# Reworking a minibinder for a bacterial GAF domain-containing protein

The target is a bacterial GAF domain-containing protein, possibly a single domain of it.

Target sequence: MSAPIHRLSVDELVPMVRSVLQTETDMIANMANIAALLFETLPQINWAGFYLWKEADRQLVLGPFQGRLACTRIPLGRGVCGTVAQNRETLVVPDVHAFPGHIACDAASESEIVLPVVARGALVGVLDIDSPVKDRFSDADRTRLKEVVSLLVATLEG

Starting binder sequence: MIEKLKKKEKELTKAMKKVAKTLIALYFALYANAGSPLEKIIRKLMKIVMKILDFLDKKRQKARKKRRKLEAAQ

Co-folded model of the target and the binder:
């Protein structure tokens, strides 16, 4: 299947995420549907998904996603995702090729946004979205995506 | 009273689950009717249902904020 047909606009992302999270409690199922909704609603992206924090391994491990094959493990502090896991702060990277230590899992990616998923003070993982267009992720996108993460976190905290 | 607010939150959650199931059904209907005249009608219905869900969630969050404030004062 080629790139998704955008039946929903970006304005419908948060309402759809809220809806899905009302009817399901399993974290992996919800992450999978969130990745699908992100991939459907956000124009000009080539990957959307989660990496899950594995404390024993001190690594992020690939979770639910949409897009082409991705790196399966990312050490803490490595790449954009590893940096977000370490610092627990959202990063908007306008040009991945200018990011020190960038891990190139997909050569088509030109910009990236990564958000930490923190529940009850503990790192759960990160939400990672890539675009083949530089500077794809605006302040409005960051705000919207922080709301998506907040809705997911609310289900994890009870 | 804290117990009254807990009951309101539960009732709003129950209502939100029903509205959410309706929105998900409309989402599937949207794809099943892609390119037909029904698509526009389904999109309009989805926008209405999205607004209802948002309204209910705002009411639930208001009740939850009140309850948490009262509980913190104990």
């Amino acid at each position: 299947m080629s790139a998704p047909i955008h039946r929903l606009s970006v304005d419908e992302l948060v309402p759809m995420v809220r809806s899905v999270l009302q009817t399901e409690t399993d974290m992996i199922a919800n992450m999978a549907n969130i990745a699908a909704l992100l991939f459907e609603t956000l124009p000009q992206i080539n990957w959307a998904g989660f990496y899950l924090w594995k404390e024993a391994d001190r690594q992020l491990v690939l979770g639910p996603f949409q897009g082409r094959l991705a790196c399966t493990r990312i050490p803490l502090g490595r790449g954009v995702c590893g940096t977000v896991a370490q610092n627990r702060e959202t990063l908007v990277v306008p040009d991945v090729h200018a990011f020190p230590g960038h891990i190139a899992c997909d050569a088509a990616s030109e910009s990236e946004i990564v958000l930490p998923v923190v529940a009850r003070g503990a790192l759960v993982g990160v939400l990672d979205i890539d675009s083949p267009v530089k500077d794809r992720f605006s302040d409005a996108d960051r705000t919207r995506l922080k709301e998506v993460v907040s809705l997911l976190v609310a289900t994890l905290e009870g | 009273m804290i117990e009254k607010l807990k009951k309101k939150e539960k009732e709003l959650t129950k209502a939100m689950k029903k509205v959410a199931k309706t929105l998900i059904a409309l989402y599937f209907a949207l794809y099943a009717n892609a390119g037909s005249p029904l698509e526009k009608i389904i999109r309009k219905l989805m926008k209405i249902v999205m607004k209802i869900l948002d309204f209910l969630d705002k009411k639930r969050q208001k009740a939850r904020k009140k309850r948490r404030k009262l509980e913190a004062a104990q």

Every structure and every effect on binding described here comes from computational prediction, and none has been measured.

## The second helix and the rim of the interface

What does the replacement L53I do in the binder's second helix?

Predicted affinity stays about level. Leucine rests against target R18 and S19, while isoleucine, which branches closer to the backbone, keeps only S19. Elsewhere, binder R60 gains a hydrogen bond to target Q22 and binder A20 loses its backbone hydrogen bond to target S19, changes that may offset each other. The starting design remains the incumbent, the best design so far.

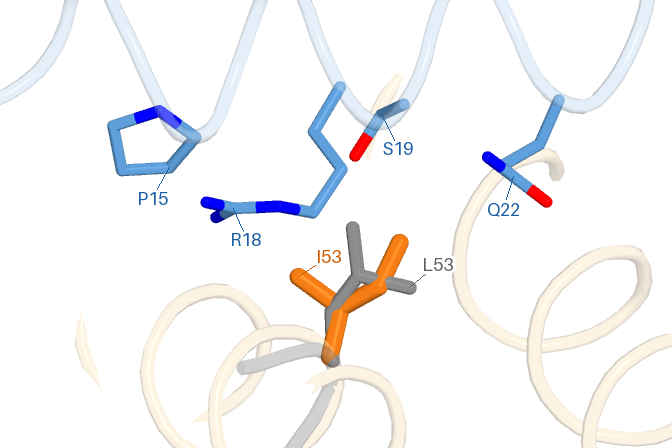
L53I beside target P15, R18, S19 and Q22, with the old side chain in gray, the new one in orange and target residues in blue. These views use one predicted model apiece and draw its polar contacts as dashes; some don't hold up in repeat predictions, and the text doesn't count them.

What happens with L30Y/D57A, one replacement in each helix?

The pair is predicted to boost binding. Binder L30 only grazes target R7 and L8, whereas the longer tyrosine lies against target H6 and hydrogen-bonds to its backbone. Binder A57 still touches target R18 but gives up the aspartate's salt bridge. Binder R43 adds contact with target L8 and a salt bridge to target E12. Target S19 gains contact with binder I24 and loses its hydrogen bond to binder A20. Neither replacement can be credited alone, and both pass into the new incumbent.

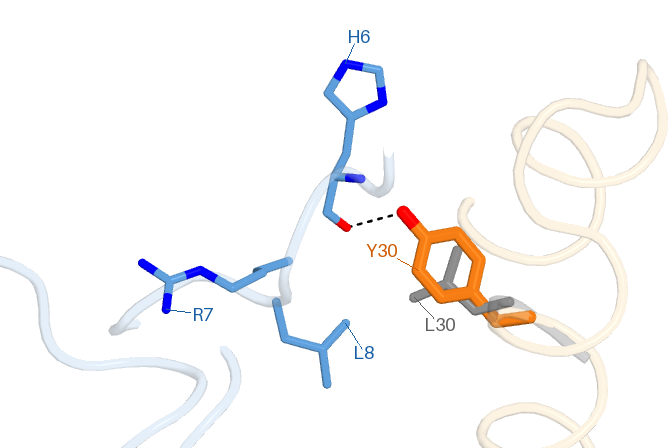
L30Y with target H6, R7 and L8.

Does I41L, in the second helix, make a difference?

Modelled binding is essentially unchanged. Neither side chain makes lasting contact with the target, and the two are alike in size and hydrophobicity, so the interface probably has little to respond to. The incumbent keeps I41.

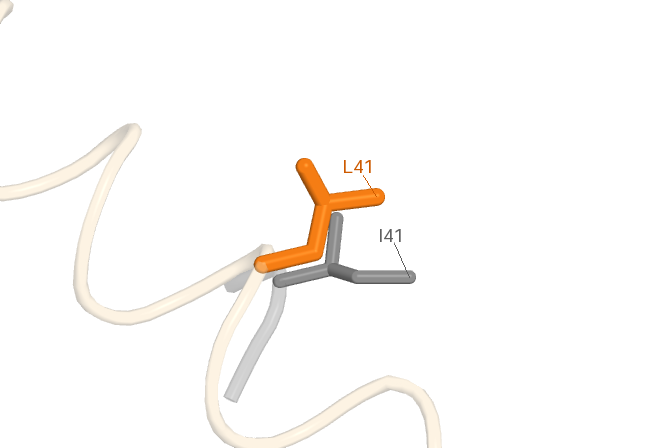
I41L, with no target residue near enough to be drawn.

How does G35F, in the binder's loop, fare?

It leaves predicted affinity about where it was. Glycine has no stable contact with the target, while the phenylalanine ring reaches target A3 and I5, and binder Y31 picks up target P4. These contacts near the end of the target chain may be too peripheral to matter. The replacement is not kept.

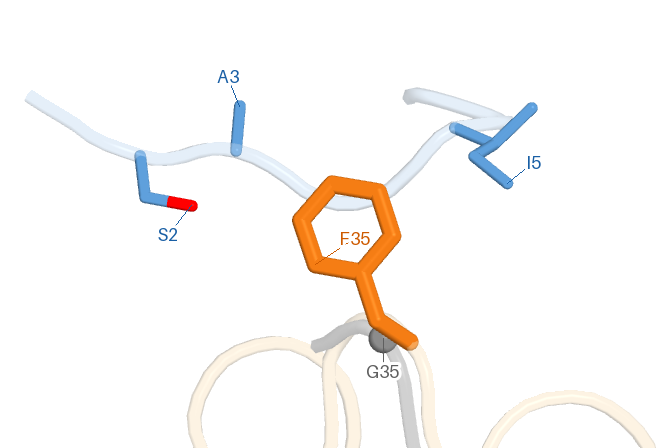
G35F near target S2, A3 and I5.

What comes of lengthening an acidic side chain in the second helix with D54E?

Predicted affinity rises. Binder D54 forms a salt bridge with target R18 in the starting design, but in the incumbent it hardly reaches that residue. Glutamate, longer by one methylene, makes the bridge and also lies against target P15, so extra reach is a plausible cause of the gain.

Other contacts rearrange as well. Binder Y30 and Y31 settle against target R7, and Y31 also meets target A3. Binder Y30 loses its hydrogen bond to the backbone of target H6, and binder M46 leaves target L8. E54 joins the incumbent.

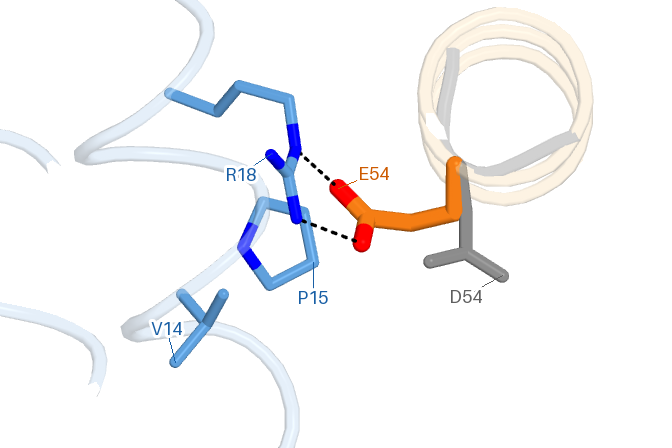
D54E with target V14, P15 and R18.

## Around target R7 and E40

What is the effect of Y31R, in the first helix?

The round brings no real change in predicted binding. Tyrosine lies against target A3, R7 and E40 and hydrogen-bonds to E40. Arginine trades all of this for a salt bridge with target E40, and the charge pairing may roughly repay the lost packing. Y31 stays in the incumbent.

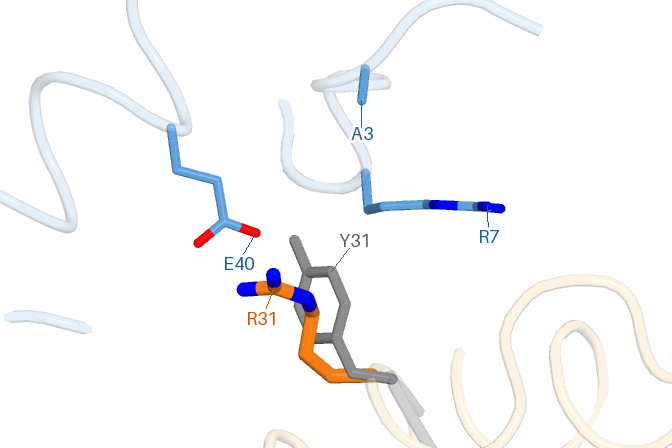
Y31R with target A3, R7 and E40.

And what of R43M, in the second helix?

This replacement is predicted to diminish binding sharply. Binder R43 hydrogen-bonds to the backbone of target R7, leans on target L8 and forms a salt bridge with target E12. Methionine is also long, but it has no charge or side-chain hydrogen-bond donor, and it merely touches E12.

The whole binder shifts on the target. Binder A20 loses target S19 and Q22, and binder K21 loses target T23. New contacts from binder M16 to target T23 and from binder Y30 to target H6 do not compensate. The arginine's polar interactions seem to hold the binder in register, and the incumbent retains it.

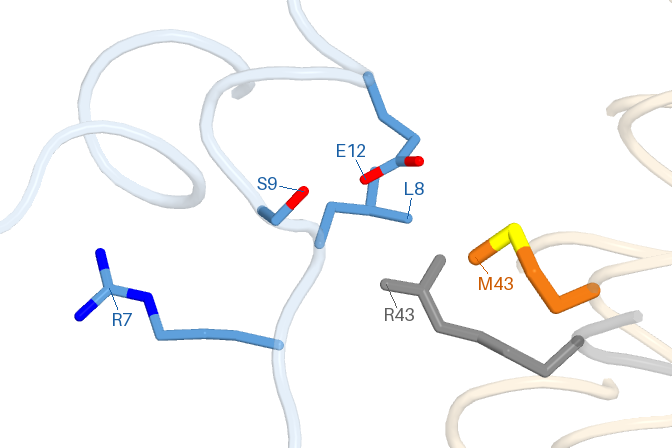
R43M among target R7, L8, S9 and E12.

How does the design respond to Y31E?

Its predicted affinity falls. The glutamate touches target R7 and forms a salt bridge with it, and binder Y30 gains a backbone hydrogen bond to the same residue. However, a negative charge now sits close to target E40, where tyrosine offers a hydrogen bond. Since arginine also removes the ring without a clear cost, repulsion from E40 is a likelier explanation than lost aromatic packing. The incumbent stands.

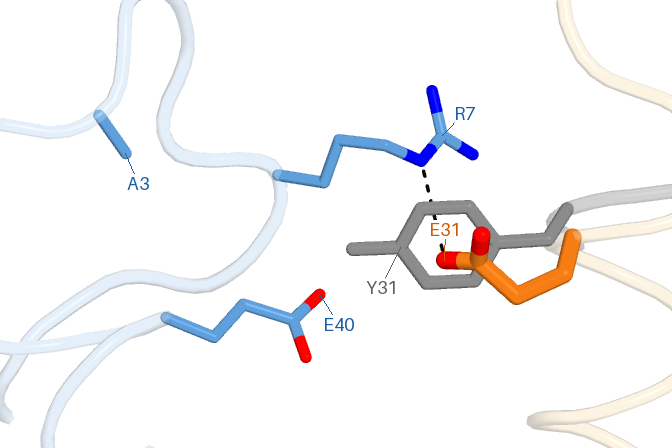
Y31E alongside target A3, R7 and E40.

## Along the target helix bearing M16 and S19

What does L53I do now that the binder carries Y30, E54 and A57?

In this round it is predicted to boost binding, and it is carried forward. As before, isoleucine keeps target S19 and drops leucine's contact with target R18. This time binder M16 comes to rest against R18. That contact may help, though the contacts do not fully explain the difference from the first round. A replacement that is neutral in one sequence can count once other positions have changed.

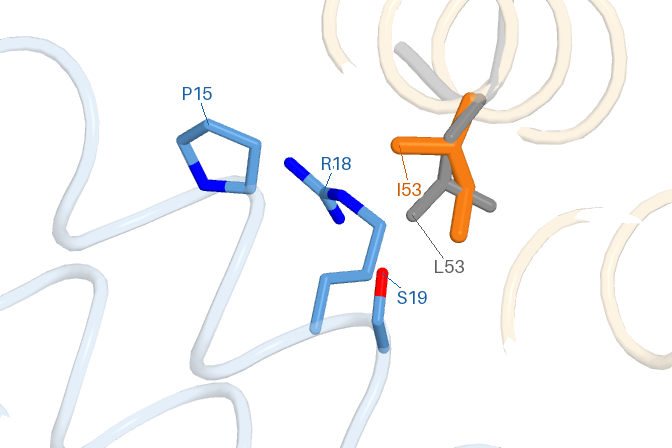
L53I next to target P15, R18 and S19.

What follows when I53K puts a charge at the same position?

Predicted affinity falls steeply. Lysine keeps the contact with target S19 and adds a hydrogen bond to target Q22, but it brings a positive charge near target R18. Binder M16 loses target R18 and Q22, binder Y30 moves from target R7 to H6, and binder I24 gains target T23. Charge repulsion and the loss of a compact hydrophobic side chain could both contribute. The incumbent keeps I53.

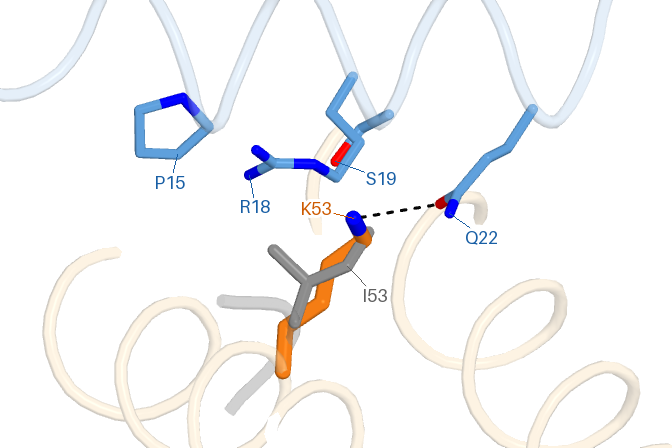
I53K with target P15, R18, S19 and Q22.

How does K18E/Y27W, a pair in the first helix, turn out?

Together the replacements are predicted to diminish binding, and neither is kept. Binder position 18 has no lasting target contact as either lysine or glutamate. Binder Y27 fits against target L8, M16 and E40 and hydrogen-bonds to E40, whereas the bulkier tryptophan retains only target M16. That makes Y27W the likelier cause, although this round cannot separate it from the charge reversal.

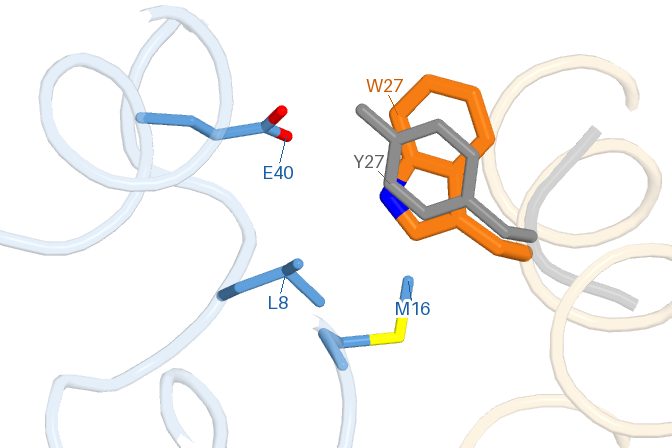
Y27W facing target L8, M16 and E40.

What about Y27L on its own?

The result is a large fall in predicted affinity. Leucine preserves the hydrophobic contacts with target L8 and M16 but loses both the packing and the hydrogen bond with target E40. A new hydrogen bond from binder Y30 to the backbone of target R7 does not make up for it. Both substitutes at position 27 lose E40, which suggests that tyrosine suits the site by spanning a hydrophobic patch and delivering a hydroxyl to the acid beyond it. Y27 remains.

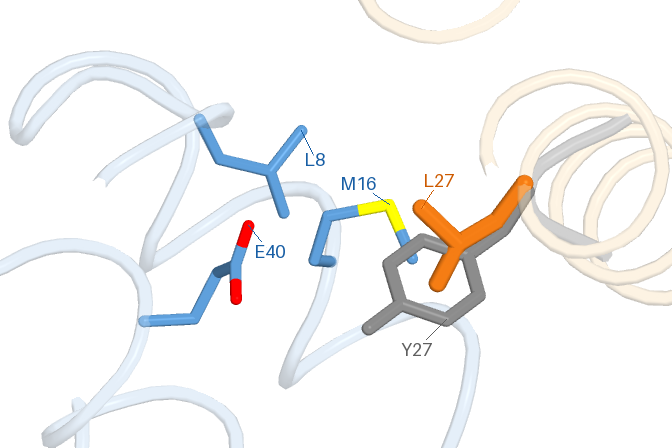
Y27L with target L8, M16 and E40.

Where does K47G/I53N, in the second helix, leave the design?

Predicted affinity falls far below the incumbent's. Binder K47 only brushes target E12, and glycine makes no steady contact there. Asparagine at position 53 replaces packing against target S19 with a hydrogen bond, and binder M16 loses target R18. Glycine may destabilize the helix, and a polar residue at 53 may fit poorly, as the lysine result also suggests. The two effects cannot be told apart here, and both replacements are dropped.

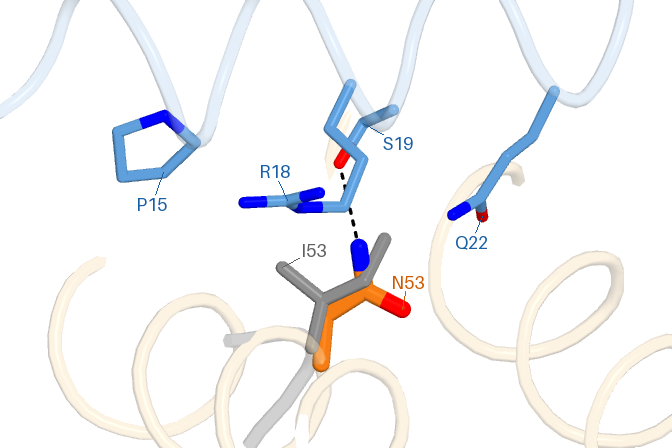
I53N near target P15, R18, S19 and Q22.

What does M50P do within the second helix?

It is predicted to diminish binding greatly. Methionine stretches across target E12, P15 and M16, while proline reaches only P15. Proline also lacks the backbone amide hydrogen that a helix uses for hydrogen bonding, so distortion may add to the lost packing. Contacts reshuffle along the first helix too: among other changes, binder M16 loses target R18, and binder Y30 and Y31 stop packing against target R7. The incumbent holds on to M50.

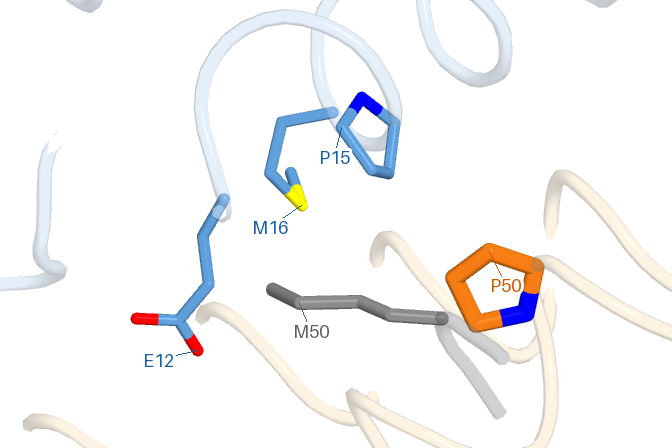
M50P opposite target E12, P15 and M16.

## Beside the target's N-terminal segment

How does Y31R behave with I53 in place?

Predicted affinity again holds about steady. Tyrosine contacts target R7 and E40 and hydrogen-bonds to E40, while arginine this time finds no stable partner on the target. The salt bridge from the earlier round therefore cannot be the whole reason arginine is tolerated. More likely, the contacts at position 31 contribute little, and the trouble with glutamate is its charge. The incumbent is unchanged.

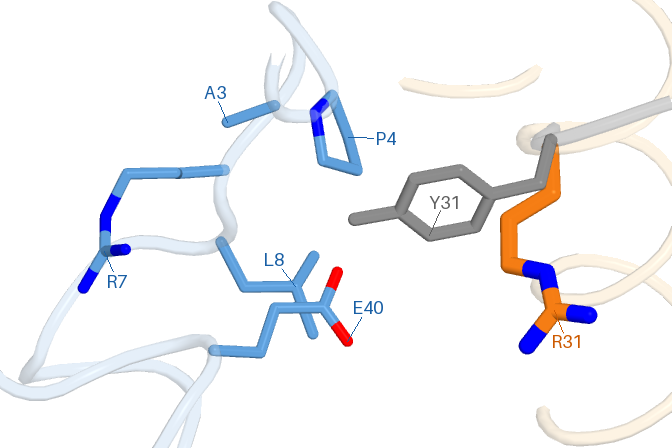
Y31R with target A3, P4, R7, L8 and E40.

What comes of shortening an acidic side chain in the second helix with E39D?

Computed binding scarcely moves. Binder E39 forms a salt bridge with target R7, whereas aspartate only skims target I5. Binder Y30 and Y31 also lose their packing against target R7, and Y30 meets target I5 instead. These particular contacts with R7 appear to be dispensable or easily replaced. E39 stays.

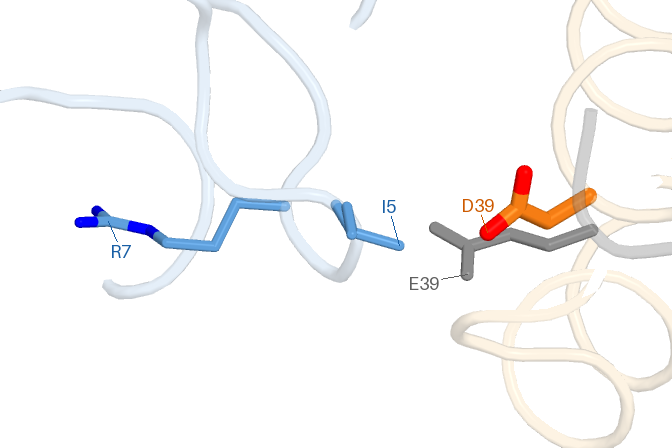
E39D beside target I5 and R7.

## The interface as a whole

Which design comes out best?

It is the incumbent carrying L30Y/L53I/D54E/D57A. Its predicted affinity is far above that of the starting design, and its interface is modelled with confidence.

Final binder sequence: MIEKLKKKEKELTKAMKKVAKTLIALYFAYYANAGSPLEKIIRKLMKIVMKIIEFLAKKRQKARKKRRKLEAAQ

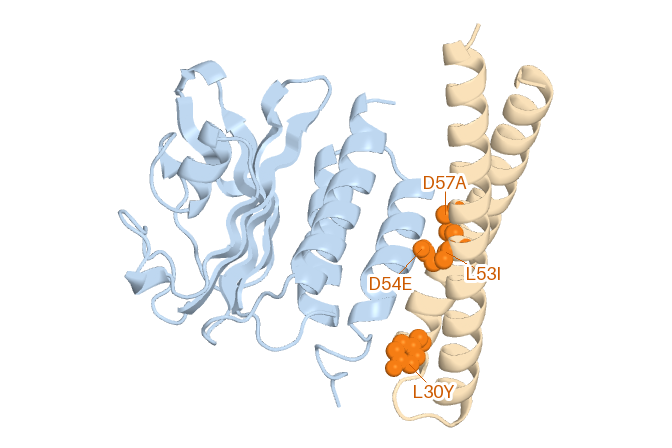
The whole final complex, with the target in pale blue, the binder in pale orange and the side chains that differ from the start as orange spheres.

What does this target want from a binder?

The predictions favor hydrophobic cover over target L8, P15 and M16, bordered by polar partners for target E12, R18 and E40. Binder positions 27, 43, 50 and 53 appear to carry the interface. Among the residues tried, the preference is for tyrosine at 27 to reach target E40, and arginine at 43 to engage target E12 and the backbone of target R7. Position 50 does best with a long, helix-compatible methionine, and position 53 with an aliphatic side chain against target S19, preferably isoleucine in the final setting. Glutamate is favored over aspartate at 54, probably for its reach to target R18, while binder Y30 and A57 are supported only as a pair.

The predictions disfavor like charges at close range, as with binder E31 near target E40 or binder K53 near target R18. They also argue against swapping binder Y27 or R43 for a purely hydrophobic residue, against proline at 50, and against glycine at 47 combined with asparagine at 53. The replacements tried at binder positions 35, 39 and 41, like arginine at 31, make little predicted difference, so an added contact at the rim is not by itself a reason to expect tighter binding.